Designing an antibody against the EphA2 SAM domain

A small helical domain poses an awkward chemical problem: nonpolar and charged side chains lie close together, and a binder must displace water from the former without leaving the latter buried and unpaired. Here the target is the SAM domain of human ephrin type-A receptor 2, and the binder is an antibody Fv.

Target sequence: VPFRTVSEWLESIKMQQYTEHFMAAGYTAIEKVVQMTNDDIKRIGVRLPGHQKRIAYSLLGLKDQ

Starting design: VH: QVELVQSGAEVKKPGESLKISCKGSGYIFTNYLIGWVRQAPGKGLEWMGEIIPEFDMIEYSPSFQGQVTISADKSISTAYLQWSSLKASDTAMYYCARVHPIYKAMDYWGQGTLVTVSS VL: DIALTQPASVSGSPGQSITISCTGTSSGVKDLKYLSWYQQHPGKAPKLMIYEVSKRASGVSNRFSGSKSGNTASLTISGLQAEDEADYYCSSVDEEKMTTVFGGGTKLTVL

In silico complex, binder last:
Amino acid sequence: VPFRTVSEWLESIKMQQYTEHFMAAGYTAIEKVVQMTNDDIKRIGVRLPGHQKRIAYSLLGLKDQ
Amino acid sequence: QVELVQSGAEVKKPGESLKISCKGSGYIFTNYLIGWVRQAPGKGLEWMGEIIPEFDMIEYSPSFQGQVTISADKSISTAYLQWSSLKASDTAMYYCARVHPIYKAMDYWGQGTLVTVSS
Amino acid sequence: DIALTQPASVSGSPGQSITISCTGTSSGVKDLKYLSWYQQHPGKAPKLMIYEVSKRASGVSNRFSGSKSGNTASLTISGLQAEDEADYYCSSVDEEKMTTVFGGGTKLTVL
């Protein structure tokens, strides 16, 4: 049900192109990812507003776990 | 119990501004989204947009982009819908609804705010 | 363009089963992602009946069921009762725009 890896999670929302951005910034586990802010998403290199929104939407769902 | 309580009915003239509110209770406000839905008299439901209060991120329907402003105040668990200059065509019932972040359905709805705009 | 198409009206007699369709027509909507159904009685706020195509919301009678085939979702109401007379809306997420859309609504009349 919940995702076990950051890569698995990103693939589920078709944002797997950002896997290395997350890993390089230390967001290597779901527990760390759920702590991200909007500014964190931008800072790791997610520049397109549509991609930022898709990631933010999904982060909210992960926090509900 | 989850509850969304909206501000009361409004009677306005064209050109006036308006901000209506939707206060959530009985749940952790920042764990969900708030959506806004318009229903013109005798017409169907129209999705206007939604806000993710935790991230202050807003998405508008293309039909309403630039026509309204959606906002929220996390400290009082309240979302807002705002017009800078009302038109007669803004006469409608306006609903807020809590949007579940996983299944993206509107699982709890406010009672509605009737906005009447007439000369 | 209407992204979710519903019939304007359907009718049935008490005790019968009826089905309301909802067809996704645009590229962002045709897969019916996060498909949900809402019931609205006159003068009342909508009520969530079905989410994720086929899951009933809390407190919703098992007379209501949902399904999907291809680009068309169906809401089926069995054992039709007078109280089921209402407007029904489907809703989905446009994955290209990250927006929600409603179908045009279906008026159910119980004869």

All structures are modelled, and every outcome comes from comparing predicted interfaces, not from measurement. Numbering is sequential along each chain. Binder residues are marked VH or VL, and unmarked residues are the target's. Each step modifies the best design so far, called the reference, and is judged against it. The first reference is the starting design, which has no reliable placement on the target.

1. What happens with VH p.Phe55Ser and p.Ile58Tyr in CDR-H2, plus VH p.Ile102Thr in CDR-H3? Result: the set is predicted to be neutral and is not kept. Each substitution adds a hydroxyl, but neither design docks clearly enough to assign contacts.

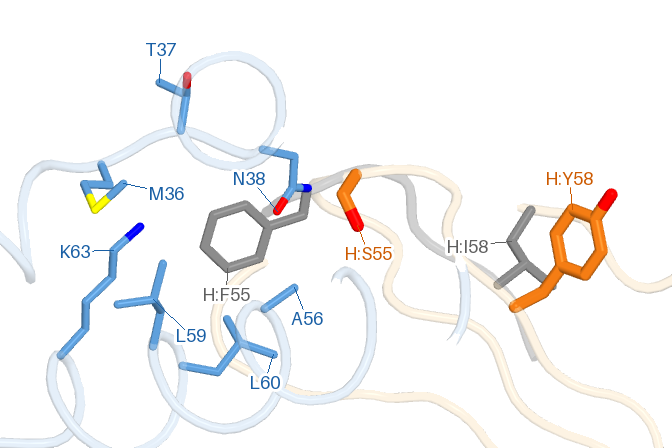
VH p.Phe55Ser and p.Ile58Tyr, with old side chains gray, new ones orange, and target residues including Asn38 and Leu60 blue. Only one of the repeated predictions is pictured each time, with dashes for its possible hydrogen bonds; a bond that most other predictions lack is treated as absent in the text.

2. What if VH p.Glu50Phe and p.Lys104Tyr trade charges in CDR-H2 and CDR-H3 for rings, alongside VH p.Phe55Leu? Result: this is predicted to be deleterious, so the start remains the reference. The pose is still too uncertain to show why.

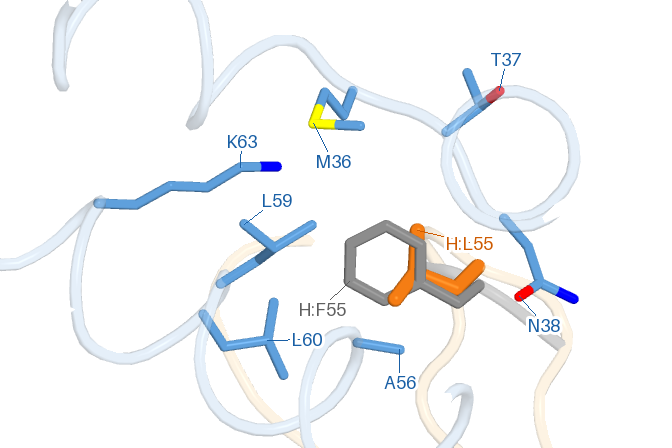
VH p.Phe55Leu with target Asn38, Leu59 and Leu60.

3. How do VH p.Ile52Trp, p.Phe55Trp, p.His100Asn and p.Lys104Tyr fare? Result: they are predicted to be deleterious and are dropped. More aromatic bulk in these same loops yields no dependable pose.

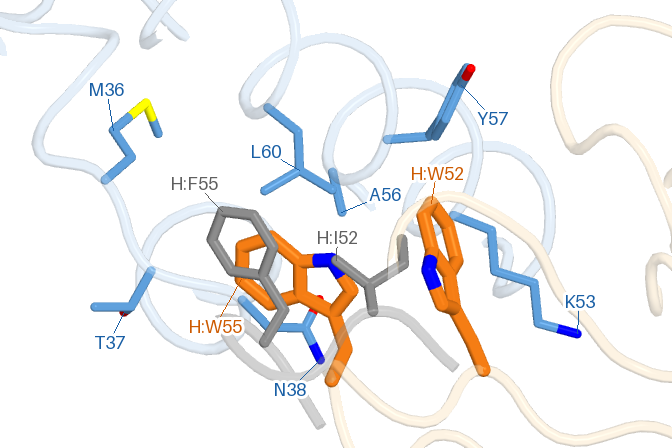
VH p.Phe55Trp and p.Ile52Trp with target Asn38, Tyr57 and Leu60.

4. What about changing every heavy-chain CDR, through VH p.Leu33Trp, p.Glu50Val, p.Ile58Asp and p.His100Asn? Result: the reference stays, as the combination is predicted to be deleterious. CDR-H1 gains a large ring and CDR-H2 has an acid relocated, but no trustworthy contacts explain the loss.

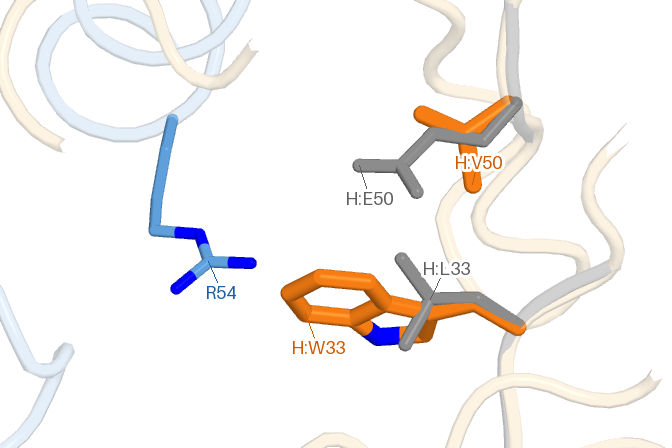
VH p.Leu33Trp and p.Glu50Val with target Arg54, the old binder overlaid on the new pose.

5. What does added charge do, from VH p.His100Lys and p.Pro101Lys in CDR-H3 and VL p.Met98Asp in CDR-L3? Result: the step is predicted to be deleterious and is discarded. It also removes a backbone-constraining proline, and with the placement unresolved the cause is unknown.

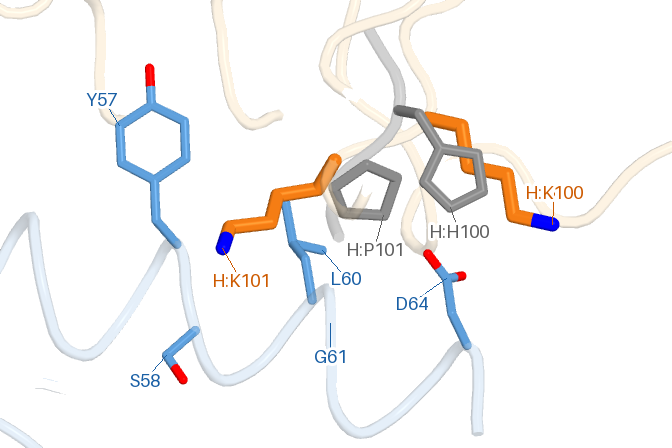
VH p.Pro101Lys and p.His100Lys with target Tyr57, Leu60 and Asp64.

6. What follows from VH p.Asn31Leu, p.Ile52Leu and p.Lys104Leu with VL p.Glu95Gln? Result: the effect is predicted to be deleterious, leaving the reference unchanged. A new leucine in each heavy-chain CDR and one less acid in CDR-L3 do not settle the pose.

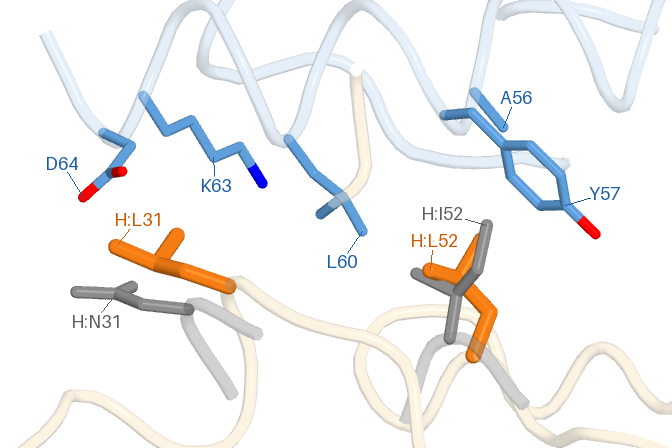
VH p.Ile52Leu and p.Asn31Leu with target Tyr57, Leu60 and Asp64.

7. How does the design respond to VH p.Val99Ile in CDR-H3 and VL p.Asp31Asn in CDR-L1? Result: the pair is predicted to be beneficial and gives the new reference. A credible pose appears, in which VH Ile99, one carbon larger than valine, grazes Tyr57. VL Asn31 sheds a negative charge but makes no lasting contact. Either substitution could be responsible.

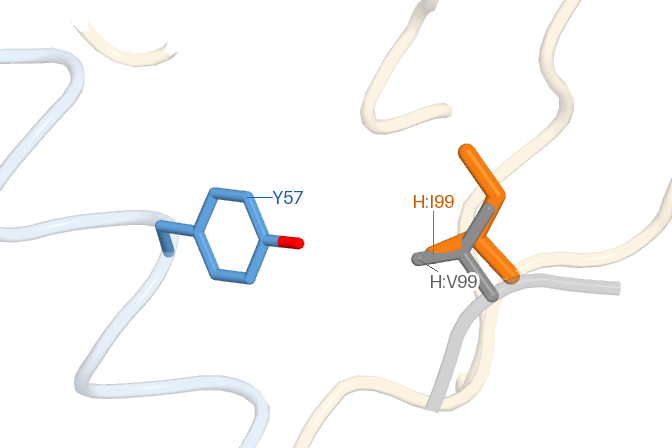
VH p.Val99Ile with target Tyr57.

8. What comes of VH p.Leu33Gly in CDR-H1, VH p.Lys104Leu in CDR-H3 and VL p.Ala57Pro in CDR-L2? Result: together they are predicted to be strongly beneficial, and all are carried forward. VH Leu33 rests against Tyr57 and Leu60, whereas glycine only brushes Tyr57. VH Glu50 now packs against Lys53 and Tyr57, and VH Glu54 against Leu60, suggesting that less bulk lets CDR-H2 settle closer. VH Leu104 keeps lysine's contact with the Tyr57 ring without bringing a charge, and VL position 57 stays off the interface. No substitution earns sole credit, and VH Leu104 was also in the deleterious step 6.

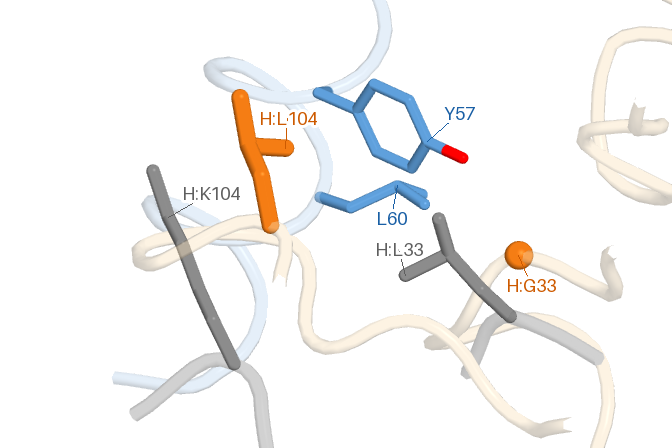
VH p.Leu33Gly and p.Lys104Leu with target Tyr57 and Leu60.

9. What if VH p.Ile102Leu accompanies VL p.Val93Leu, p.Met98Phe and p.Thr99Ser in CDR-L3? Result: this set is predicted to be slightly beneficial and enters the reference. Like methionine, VL Phe98 lies against Lys53 and Arg54, with a backbone hydrogen bond to Lys53, though it leaves Gly50. Its ring may suit the aliphatic stems of those basic residues. VL Ser99 now skims Lys53, and VL position 93 remains out of contact. Meanwhile VH Leu102 eases off Gly61 and VL Glu95 loses its salt bridge to Lys14, so the source of the small gain is unclear.

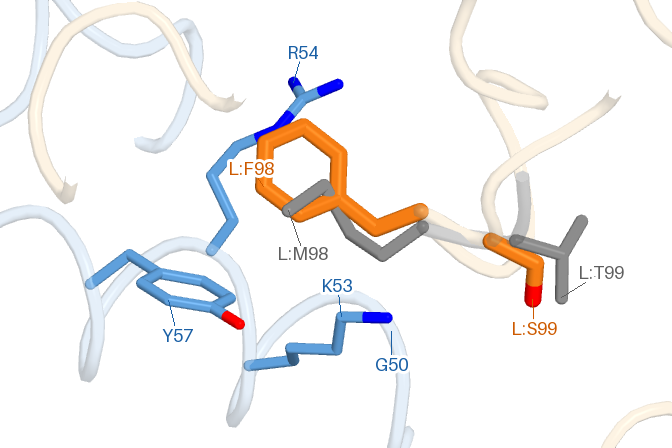
VL p.Met98Phe and p.Thr99Ser with target Gly50, Lys53 and Arg54.

10. What do VH p.Tyr103Arg, VL p.Lys30Arg and the reversion VL p.Pro57Ala do? Result: they are predicted to be neutral and are not adopted. None of these loop positions engages the target steadily before or after, which may explain the indifference. VL Lys33 approaches the like-charged Lys14 with no evident net cost.

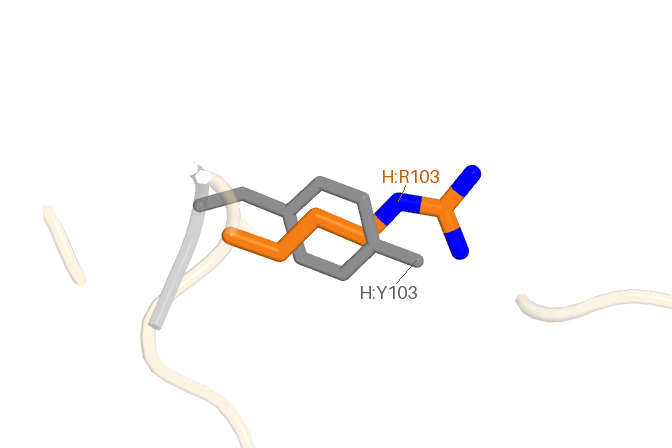
VH p.Tyr103Arg, with no target residue near enough to draw.

11. How does VH p.Phe55Tyr fare with VL p.Glu95Gln, p.Glu96His and p.Phe98Trp? Result: the combination is predicted to be deleterious, and the reference holds. VH Tyr55 preserves phenylalanine's packing on Thr37, Asn38, Ala56, Leu59 and Leu60 and adds a hydrogen bond to Lys63. However, VL Gln95 forfeits the salt bridge to Arg54, and VL Trp98 stops packing against Lys53, while VL His96 stays peripheral. These losses plausibly outweigh the gains, which include a hydrogen bond from VL Tyr34 to Arg54.

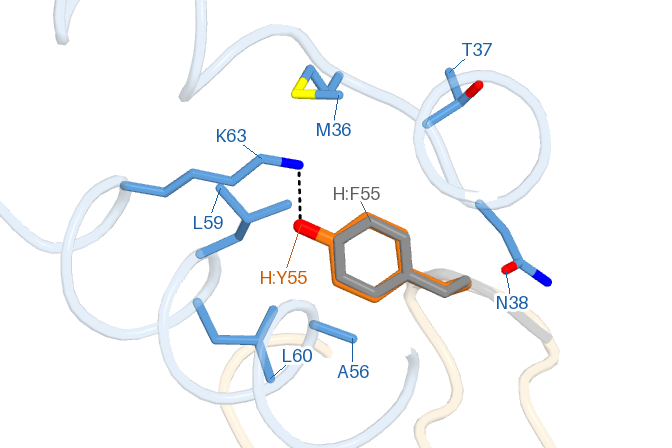
VH p.Phe55Tyr with target Asn38, Leu60 and Lys63.

12. What is the effect of VH p.Ile34Leu, VH p.Ile52Leu and VL p.Ser99Thr? Result: it is predicted to be strongly deleterious, and none is kept. VH position 34 has no steady contact either way, VH Leu52 retains Tyr57 and Leu60 and adds Ala56, and VL Thr99 still skims Lys53. VL Phe98 loses its packing against Lys53, but the contacts hardly explain so large a drop. Altered branching may disturb how the loops sit.

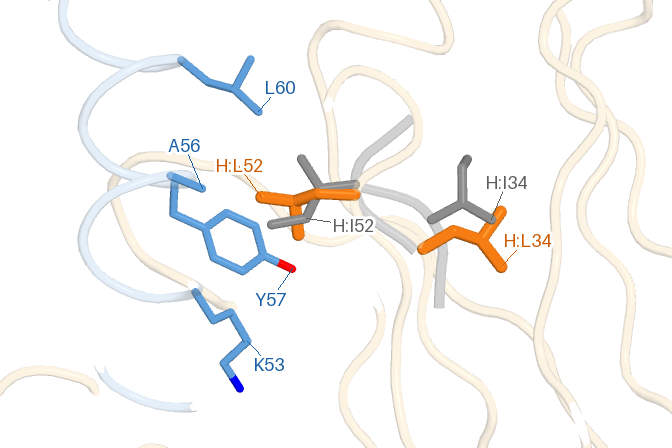
VH p.Ile52Leu and p.Ile34Leu with target Ala56, Tyr57 and Leu60.

13. Where do VH p.Thr30Ala, VL p.Asn31Asp and VL p.Lys97Tyr lead? Result: the step is predicted to be deleterious and is set aside. VL Asp31 forms a salt bridge to Lys14 that asparagine lacks, while VH position 30 still only grazes Leu60, and VL position 97 Gly50. The cause is not apparent, but a new salt bridge evidently guarantees no gain.

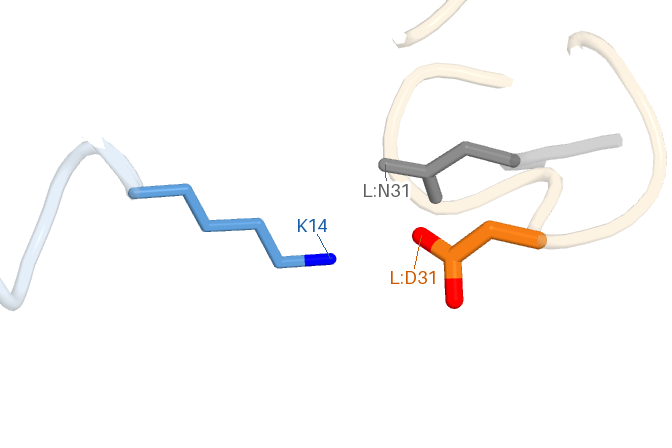
VL p.Asn31Asp with target Lys14.

14. And if VH p.Thr30Ala is paired with VH p.Asn31Tyr in CDR-H1? Result: the pair is predicted to be neutral, so the reference stands. VH Tyr31 exchanges faint contact with Leu60 and Asp64 for packing against Lys63, and VH Tyr32 gains a hydrogen bond to Asp64. These polar partners may be about as well served by water.

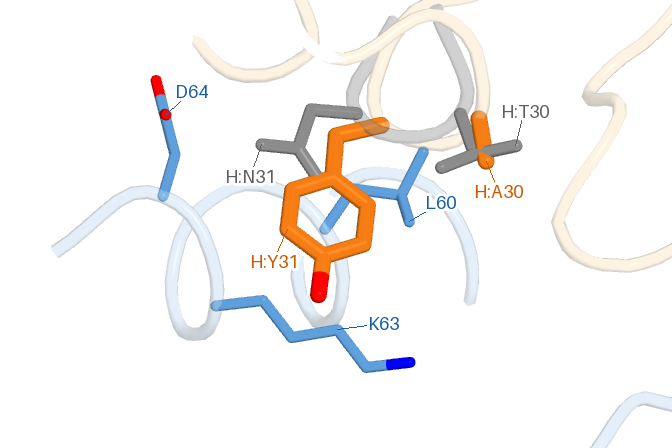
VH p.Asn31Tyr and p.Thr30Ala with target Leu60, Lys63 and Asp64.

15. What happens when VH p.Glu54Gly joins VL p.Phe98Met? Result: the change is predicted to be deleterious and is dropped. Glycine gives up glutamate's salt bridge to Lys63 and its packing against Leu60, and VH Ile52 also loses Leu60. VL Met98 keeps the backbone hydrogen bond but packs against Gly50 in place of Lys53. The weakened CDR-H2 contacts are a likely cause, though not isolated.

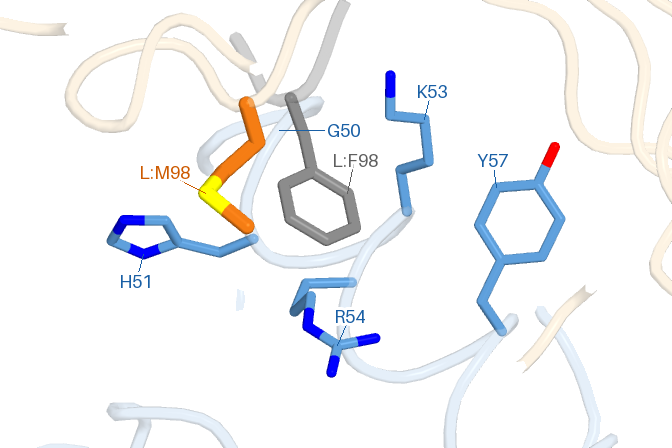
VL p.Phe98Met with target Gly50, Lys53 and Arg54.

16. What about VH p.Tyr32Trp, p.Ile99Leu and p.Leu104Asn with VL p.Phe98Tyr? Result: they are predicted to be strongly deleterious and are rejected. The pose becomes uncertain again. In the reference, VH Ile99 and Leu104 both press against Tyr57, so reshaping one and making the other polar may spoil the ring's nonpolar seat. The enlarged aromatics could also contribute.

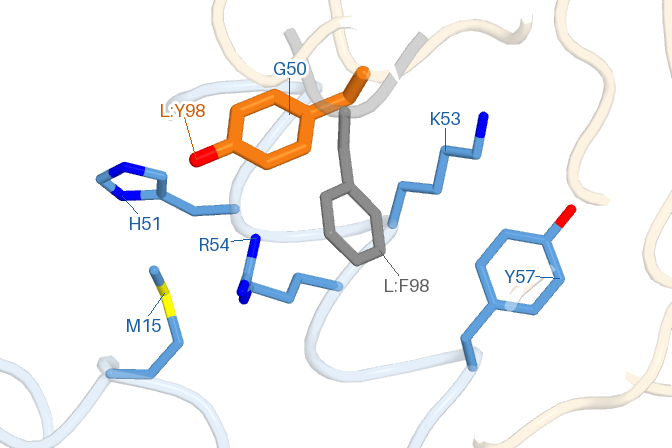
VL p.Phe98Tyr with target Lys53, Arg54 and Tyr57.

17. How do VH p.Leu102Ile and VL p.Asn31Asp, p.Glu96Asp and p.Phe98Met compare with the reference? Result: the set is predicted to be neutral and is not retained. VH Ile102 sits more firmly on Gly61, VL Met98 reproduces phenylalanine's contacts, and VL Glu95 regains Lys14. VL Asp31 makes no steady contact, and VL Asp96 brushes Gly50 as glutamate does. Methionine thus seems acceptable here.

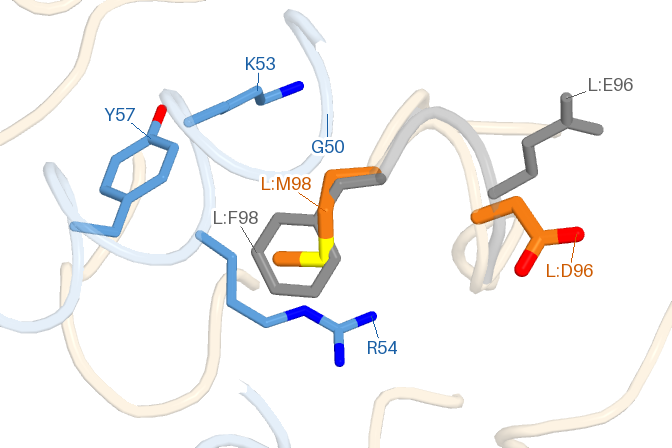
VL p.Phe98Met and p.Glu96Asp with target Gly50, Lys53 and Arg54.

18. What if VH p.Leu102Ile, VL p.Glu96Asp and VL p.Phe98Met come with VL p.Ser99Thr instead? Result: this version is predicted to be deleterious, and the reference stays. VL Met98 shifts its packing from Lys53 toward Met15, Gly50 and His51, VL Asp96 leaves Gly50, and VH Ile52 trades Leu60 for Lys53 and Ala56. VL Thr99, shared with step 12, is a suspect despite its unchanged contact, but VL position 31 also differs from step 17.

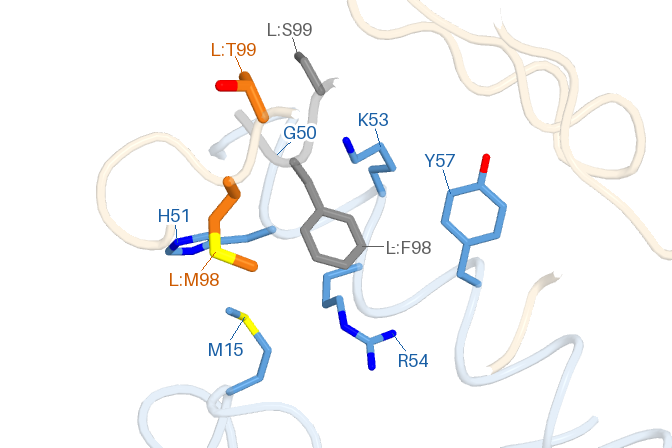
VL p.Phe98Met and p.Ser99Thr with target Met15, His51, Lys53 and Arg54.

The best design is that of step 9, predicted to be far better than the start and to have a well-defined interface. It carries VH p.Leu33Gly, p.Val99Ile, p.Ile102Leu and p.Lys104Leu, with VL p.Asp31Asn, p.Ala57Pro, p.Val93Leu, p.Met98Phe and p.Thr99Ser.

Final design: VH: QVELVQSGAEVKKPGESLKISCKGSGYIFTNYGIGWVRQAPGKGLEWMGEIIPEFDMIEYSPSFQGQVTISADKSISTAYLQWSSLKASDTAMYYCARIHPLYLAMDYWGQGTLVTVSS VL: DIALTQPASVSGSPGQSITISCTGTSSGVKNLKYLSWYQQHPGKAPKLMIYEVSKRPSGVSNRFSGSKSGNTASLTISGLQAEDEADYYCSSLDEEKFSTVFGGGTKLTVL

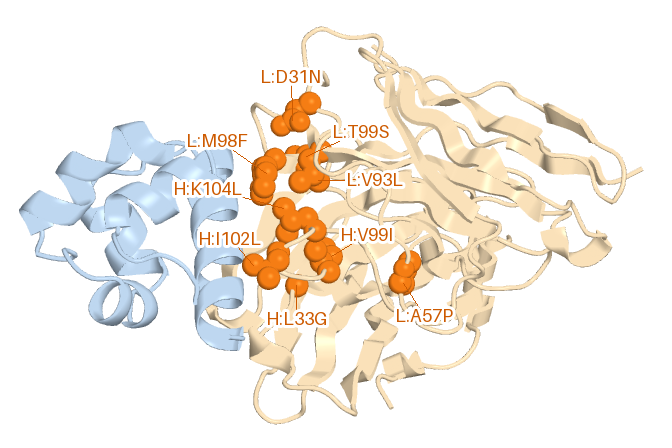
The final complex, with the target pale blue, the binder pale orange and side chains that differ from the start as orange spheres.

The predictions favor a nonpolar centre over the helical residues Tyr57 and Leu60, built from VH Ile52, Ile99, Pro101 and Leu104, with VH Gly33 apparently leaving room. Beside it, an aromatic VH Phe55 spans Thr37, Asn38, Ala56, Leu59 and Leu60, and VH Met57 covers Gln52, Lys53 and Ala56. VL position 98 suits a sizeable nonpolar side chain lying along Lys53 and Arg54.

Around that centre, they favor acids facing the target's bases: VH Glu50 and Glu59 for Lys53, VH Glu54 for Lys63, and VL Glu95 for Arg54. VH Glu50 also hydrogen-bonds to Tyr57. Because substitutions come in groups, individual warnings are inferences, but the predictions argue against removing the acids at VH 54 or VL 95, putting a polar residue at VH 104, swapping isoleucine for leucine at VH 52 or VH 99, or restoring threonine at VL 99.